Side-chain chemistry of a minibinder against ribosomal protein uS17

A binder for this site on uS17, a small ribosomal subunit protein from the Patescibacteria group, faced a surface of mixed chemistry. The site was made mostly of β-strands, with aliphatic and aromatic side chains lying among charged ones and beside polar backbone groups. The problem was to cover the nonpolar parts without leaving polar groups buried and unpaired. All structures and effects on binding described here were predicted by computation, and none was measured in the laboratory.

Target sequence: MKQVTPQTPAAKPPHRRFSGEVVSVSGQKTVRVKVETIKMHPKYRKQYTTRKHFAVHDEKNAAQVGNVILFEECRPLSKTKRWRLIAVVK

Starting minibinder, 92 residues: DRLLRFYERRMRRIFIFYVNNPDDPDYRRQLLRRFLFYLRRFIRLLRRYRRDERRRRRGEELLESFHLMFDIMIELGGFYEYEDEFDRIVQY

Backbone model:
Amino acid sequence: MKQVTPQTPAAKPPHRRFSGEVVSVSGQKTVRVKVETIKMHPKYRKQYTTRKHFAVHDEKNAAQVGNVILFEECRPLSKTKRWRLIAVVK
Amino acid sequence: DRLLRFYERRMRRIFIFYVNNPDDPDYRRQLLRRFLFYLRRFIRLLRRYRRDERRRRRGEELLESFHLMFDIMIELGGFYEYEDEFDRIVQY
């Protein structure tokens, strides 16, 4: 039986994680990822979807267009890249 | 196969919204329950493909992806009480 460990009551780490679909591979070791989020407008009580694109570093060229990935914020790798690939989920 | 792609898309979307909403544990729990609901139906579909090797193989690849999605969601959200339910669904 797996032991259930209580979550550490936490400060949320400054390293935010997102998931999204790869929409293009730009050059080597960089993928562009569409990230969708559902939000609720507090006054109108309507759900809407927001979309944002991220440039994500893919050190091993593991992701392809159409893959779903998990990625996280990291120290800037360049002026424009501060996100790195964690996993390809498919 | 339309049915396999339907489950692929549905499960992907649930996973994406789950990961992207870290500050809403009630919504994450709802999404996780929905994920398990569709997983149960997906496993029933795979049974129908027992004699169709191509669809069965594709479905097993998708199941591997869904297992990884589930593991990530549990780790991120801490909802470890759902691990037994997942195991029951996939062992059917």
């Amino acid at each position: 039986m797996k032991q259930v460990t209580p979550q550490t009551p936490a400060a949320k780490p400054p390293h935010r994680r997102f998931s999204g679909e790869v929409v293009s591979v730009s050059g080597q070791k960089t993928v562009r990822v569409k990230v969708e989020t559902i939000k609720m407008h507090p006054k109108y009580r309507k759900q809407y979807t927001t979309r944002k694109h991220f440039a994500v570093h893919d050190e091993k060229n593991a992701a392809q267009v159409g893959n779903v990935i998990l990625f996280e914020e990291c120290r800037p790798l360049s002026k424009t890249k501060r996100w790195r690939l964690i996993a390809v989920v498919k | 196969d339309r049915l396999l792609r339907f489950y692929e898309r549905r499960m992907r979307r649930i996973f994406i919204f789950y990961v992207n909403n870290p500050d809403d544990p009630d919504y994450r729990r709802q999404l996780l329950r929905r994920f398990l609901f569709y997983l149960r139906r997906f496993i029933r579909l795979l049974r129908r493909y027992r004699r169709d090797e191509r669809r069965r193989r594709r479905g097993e690849e998708l199941l591997e992806s869904f297992h990884l999605m589930f593991d990530i969601m549990i780790e991120l959200g801490g909802f470890y009480e759902y691990e037994d339910e997942f195991d029951r669904i996939v062992q059917y």

In the starting model, binder helix 1 made most of the contacts, through Arg12, Arg13, Phe15, Ile16, Phe17, Val19 and Asn20. Helix 3 met the C-terminal end of the target through Ser65, Leu68 and Met69, and target Leu70 through Ile72. Each mutant was compared with the parent sequence, meaning the best design up to that point. All mutations were in the binder.

The I72W mutation was predicted to destabilize the complex severely. In the parent, Ile72 of helix 3 rested against target Leu70, whereas the mutant could not be placed on the target with confidence. Tryptophan preserves hydrophobicity, so its large, rigid indole was probably a poor fit for the space available.

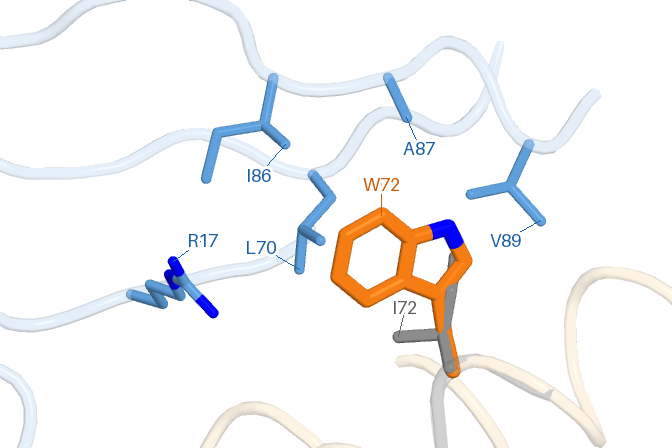
I72W near target Leu70, Ala87 and Val89, with the old side chain in gray, the new one in orange and target residues in blue. Here and below, any dashes link polar atoms that lie close in one sampled model; the text follows the consensus of the predictions, so the two can differ.

G78Y was computed to be unfavorable. Gly78 lay in a binder loop and had no consistent contact with the target, yet tyrosine there left the binding mode uncertain. No lost contact accounted for this, although glycine permits backbone angles that are costly for other residues, and the loop may have depended on them.

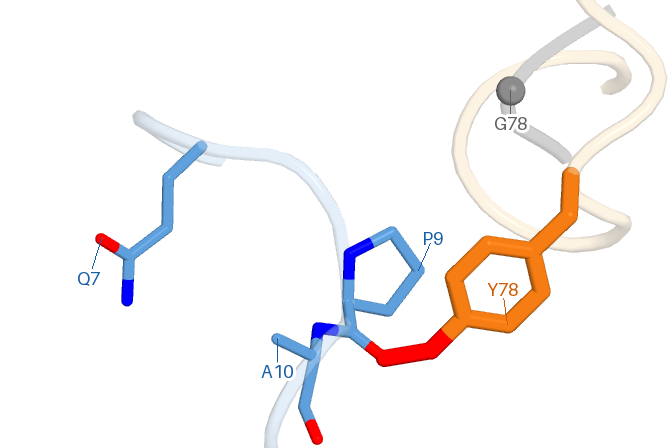
G78Y with target Gln7, Pro9 and Ala10.

With I16K, predicted binding was greatly reduced. Ile16 of helix 1 had covered target Ser19, Gly20 and Val68, and no reliable complex was obtained with lysine. A target glycine leaves room for a nonpolar side chain to lie close against the strand. Putting a charge there would presumably cost hydration while giving up that close fit.

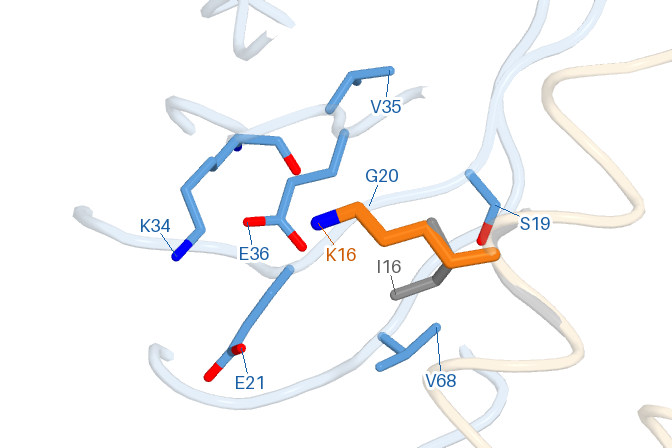
I16K laid onto the parent's pose, near target Ser19, Gly20 and Val68.

R12K was predicted to be harmful. Arg12, also in helix 1, had hydrogen-bonded to the backbone of target Gly66 and Lys90 while lying against Val68. The mutant's position on the target was uncertain. Because lysine retains the positive charge, the result suggested a need for the reach and the spread of hydrogen-bond donors that a guanidinium group provides.

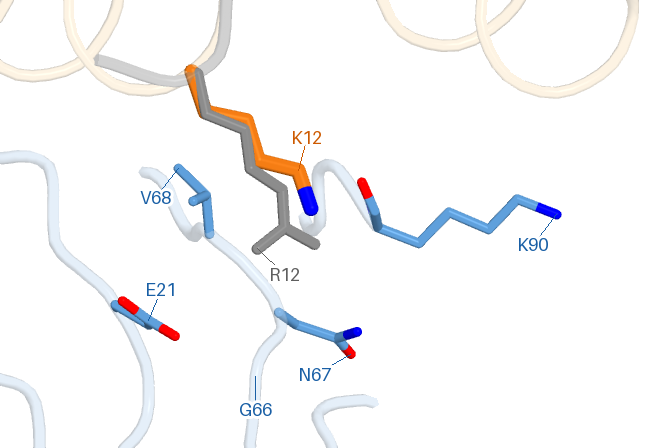
R12K with target Gly66, Val68 and Lys90.

Predicted binding was also reduced by Y27H. Tyr27 of helix 2 only grazed target Ile38, and the histidine mutant gave no dependable binding mode. A smaller, more polar ring might suit an isoleucine neighbor less well, but so marginal a contact did not fully explain the loss.

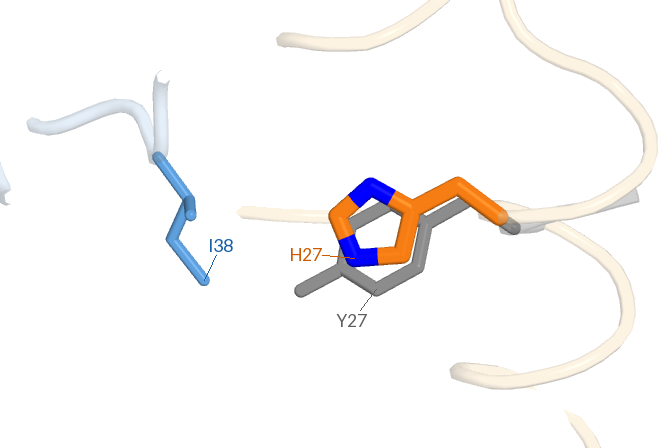
Y27H with target Ile38.

The G77Q mutation was computed to be highly unfavorable. Gly77, at the end of helix 3, made no persistent target contact, and the mutant could not be docked convincingly. The contacts offered no explanation. Glycine often terminates a helix, so a glutamine may have disturbed the binder's own turn.

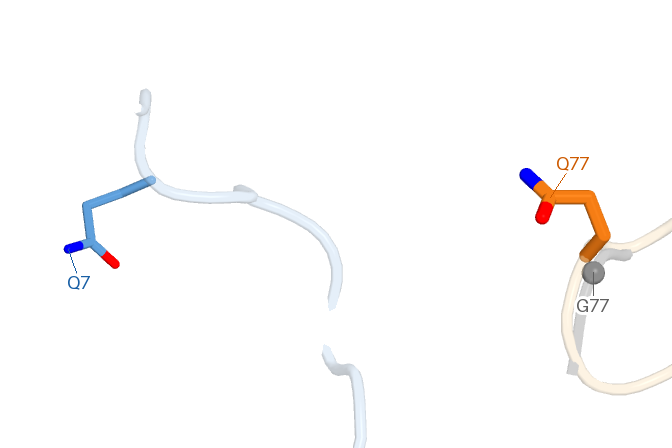
G77Q with target Gln7.

N20I was predicted to destabilize the complex strongly. Asn20 of helix 1 had formed hydrogen bonds with the backbone of target Ser19 and Glu36, and the isoleucine mutant had no well-defined pose. A hydrocarbon side chain cannot make such bonds and would probably have left those backbone groups covered but unsatisfied.

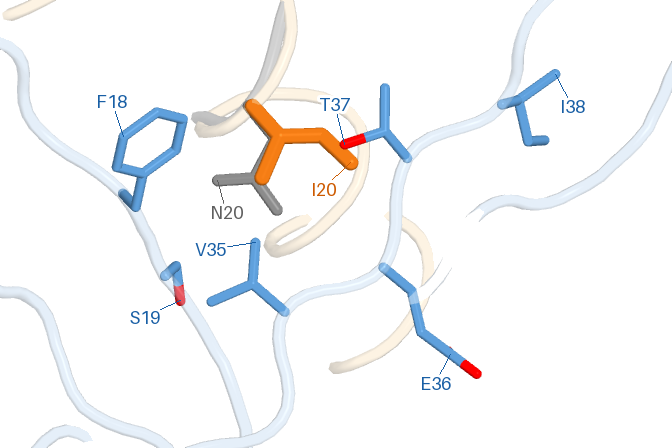
N20I laid onto the parent's pose, near target Phe18, Ser19 and Glu36.

For N20E, predicted binding was likewise much reduced. The bonds from Asn20 to the target Ser19 and Glu36 backbone again gave way to an uncertain complex. Polarity alone thus appeared insufficient: glutamate is longer, its carboxylate cannot donate a hydrogen bond as an amide can, and it would bring negative charge toward target Glu36.

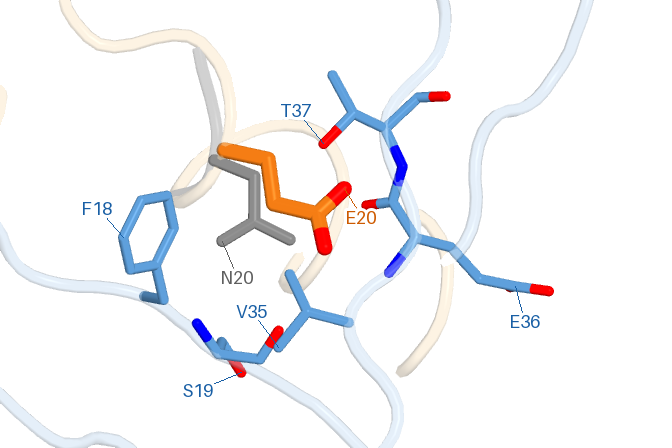
N20E laid onto the parent's pose, near target Ser19, Val35 and Glu36.

D26E was predicted to be harmless, with essentially no change in binding. Neither aspartate nor glutamate at this helix 2 position engaged the target consistently, and an extra methylene with the same charge seemed to matter little. The parent sequence was retained.

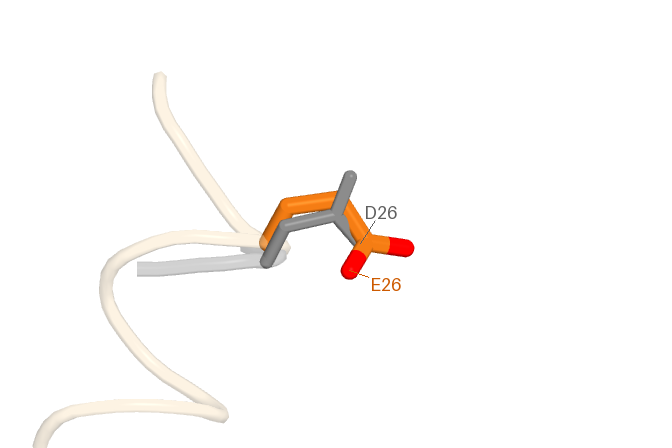
D26E, with no target residue close enough to be drawn.

The I72A mutation was computed to be very unfavorable. It removed most of the side chain that had met target Leu70, and the mutant could not be positioned reliably. Taken with I72W, this suggested that the position required a nonpolar group of intermediate size, with alanine falling short of the target and tryptophan crowding it.

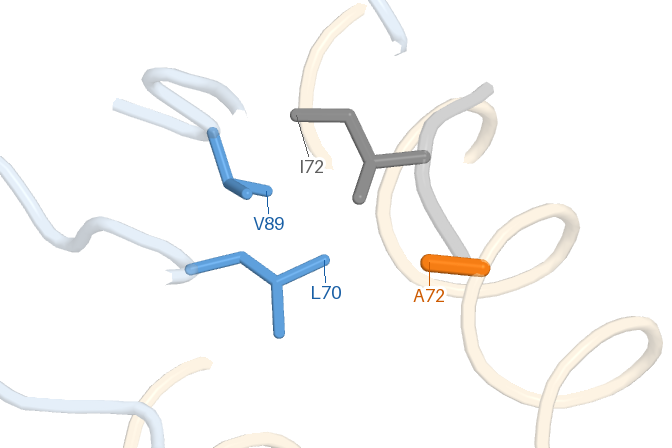
I72A with target Leu70 and Val89.

D71A was predicted to stabilize the complex. Neither Asp71 nor Ala71 in helix 3 made a lasting target contact, so the gain had no direct explanation at the interface. Alanine favors helical structure much more than aspartate does, and it may have steadied the helix that presented neighboring Ile72. This mutant became the parent sequence.

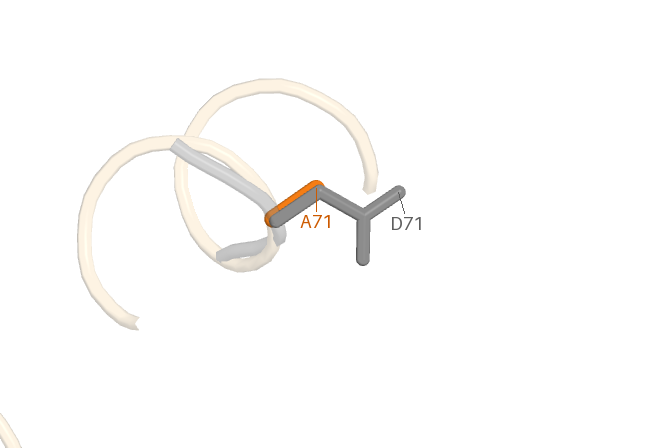
D71A, with no target residue close enough to be drawn.

On this background, R12H was predicted to be harmful. His12 still touched target Val68, lay against Lys90 and kept the hydrogen bond to the Lys90 backbone, but the bond from Arg12 to the Gly66 backbone was gone. As with lysine, the likely shortcoming was an inability to span both backbone sites as arginine did.

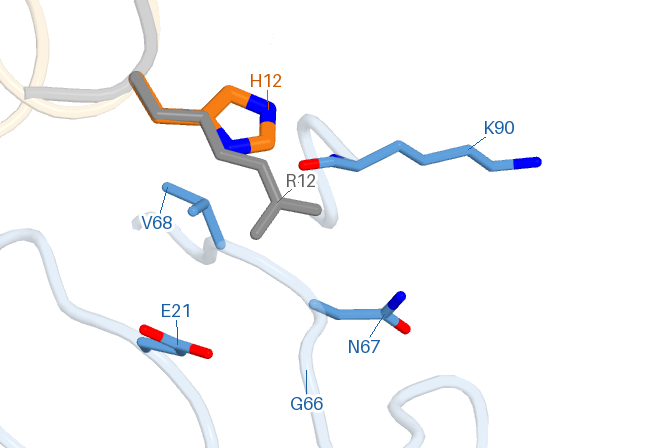
R12H with target Gly66, Val68 and Lys90.

N20Q was computed to be strongly unfavorable. In the current parent, Asn20 lay against target Phe18 as well as bonding to the backbone of Ser19 and Glu36, whereas glutamine yielded no trustworthy pose. The amide was conserved and merely moved outward by one methylene. All three replacements therefore pointed to a need for both the chemistry and the short length of asparagine.

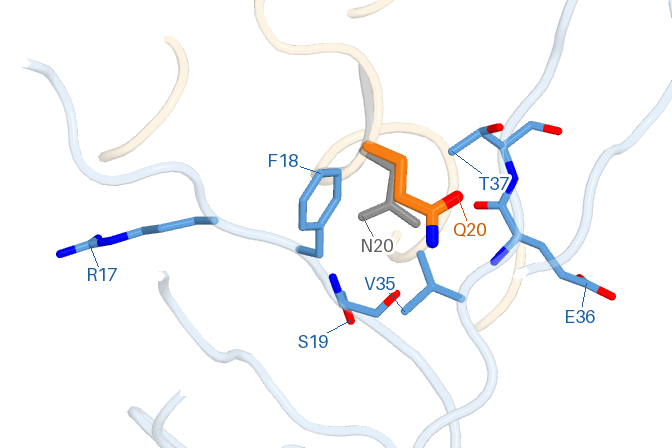
N20Q laid onto the parent's pose, near target Phe18, Ser19 and Glu36.

With F17M, predicted binding was reduced. Phe17 of helix 1 had extended across target Glu36, Thr37 and Ile38, but Met17 reached only Ile38, and binder Ile16 also lost its contact with target Gly20. A broad, flat ring apparently covered this strand better than a flexible chain, and may have helped to seat the adjacent residue.

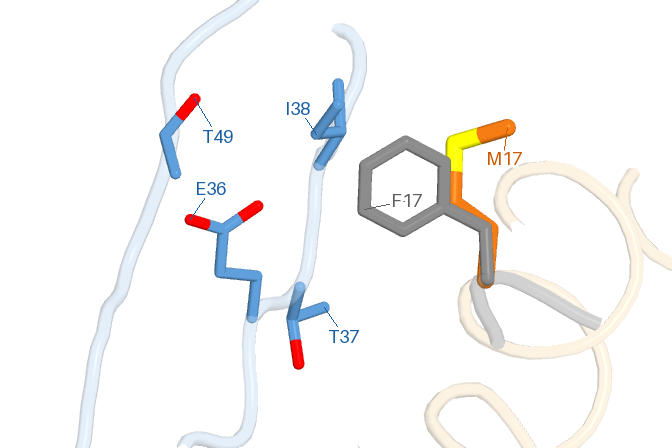
F17M with target Glu36, Thr37 and Ile38.

The L68K mutation was predicted to be helpful. Leu68 of helix 3 had made a nonpolar contact with target Val89, and Lys68 instead formed a hydrogen bond to the backbone of target Val88. A long, flexible amine seemed well suited to this edge of the site, where it could probably reach a carbonyl while staying partly hydrated. The mutation joined D71A in the parent sequence.

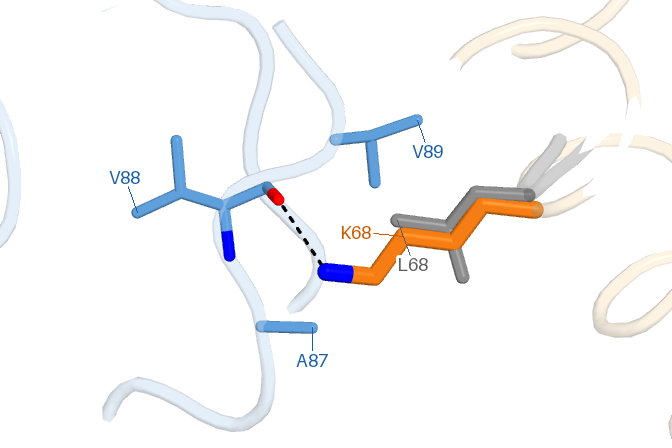
L68K with target Ala87, Val88 and Val89.

V19W was predicted to destabilize the complex greatly. Val19 of helix 1 had sat against target Phe18 and Ser19, and the tryptophan mutant had no credible placement. The indole was probably too bulky for so close an approach to the strand, and may have displaced neighboring Asn20 from its backbone partners.

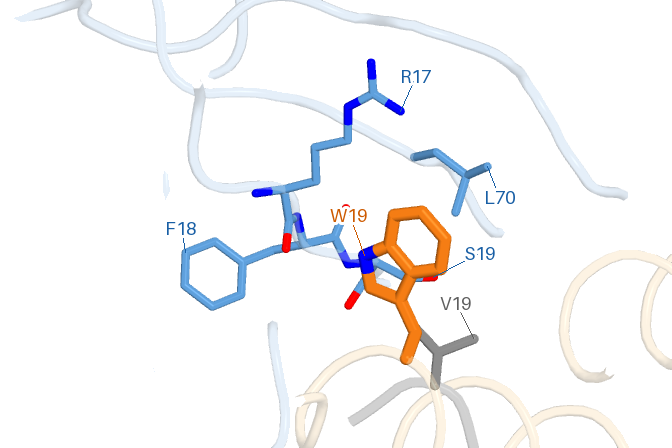
V19W with target Arg17, Phe18, Ser19 and Leu70.

D87R was computed to be favorable. Position 87 in helix 4 had no regular contact with the target as either aspartate or arginine, but binder Tyr27 now rested against target Ile38. The charge reversal may have altered interactions within the binder and so repositioned helix 2, although the contacts did not establish such a link. The mutation was carried forward.

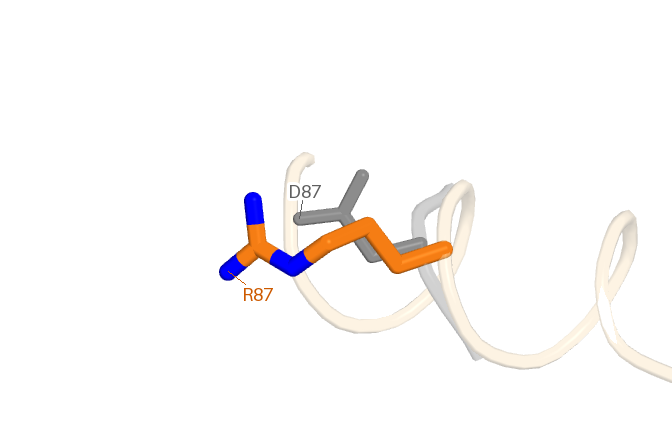
D87R, with no target residue close enough to be drawn.

The best design overall was thus L68K/D71A/D87R. Its predicted binding was greatly improved over that of the starting design, and its interface was modelled with confidence. Helix 1 remained the main binding element, while the starting hydrogen bond from binder Ser65 to the target Val89 backbone was no longer seen.

Final sequence: DRLLRFYERRMRRIFIFYVNNPDDPDYRRQLLRRFLFYLRRFIRLLRRYRRDERRRRRGEELLESFHKMFAIMIELGGFYEYEDEFRRIVQY

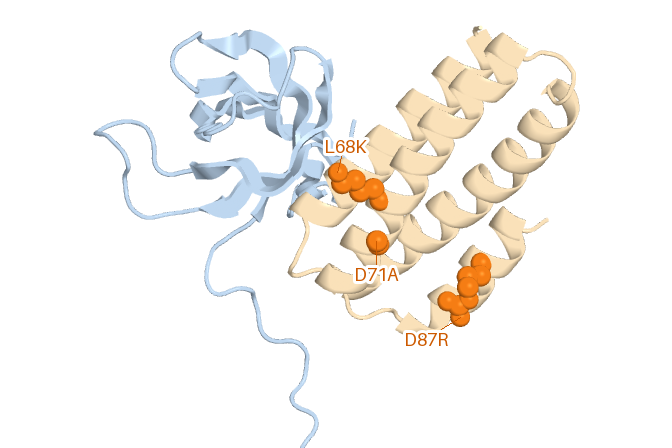
The final complex, with the target in pale blue, the binder in pale orange and the side chains that differ from the start as orange spheres.

Overall, the predictions favored a binder that paired the target's backbone with precisely sized polar side chains. These were arginine at binder position 12 for target Gly66 and Lys90, asparagine at 20 for Ser19 and Glu36, and lysine at 68 for Val88. The preferred nonpolar contacts were isoleucine at 16 over target Ser19, Gly20 and Val68, phenylalanine at 17 across Glu36 to Ile38, compact valine at 19 against Phe18 and Ser19, and isoleucine at 72 against Leu70, with tyrosine at 27 beside Ile38. The salt bridge from binder Arg13 to target Glu36 and the nonpolar contacts of binder Phe15 and Met69 with target Val89 persisted, but these positions were never varied.

The predictions argued against tryptophan at binder positions 19 and 72, truncation at 72, a positive charge at 16, loss of the ring at 17, and even conservative substitutions at 12 and 20. Outside the direct interface, they favored keeping Gly77 and Gly78 and replacing the aspartates at 71 and 87 with alanine and arginine, respectively.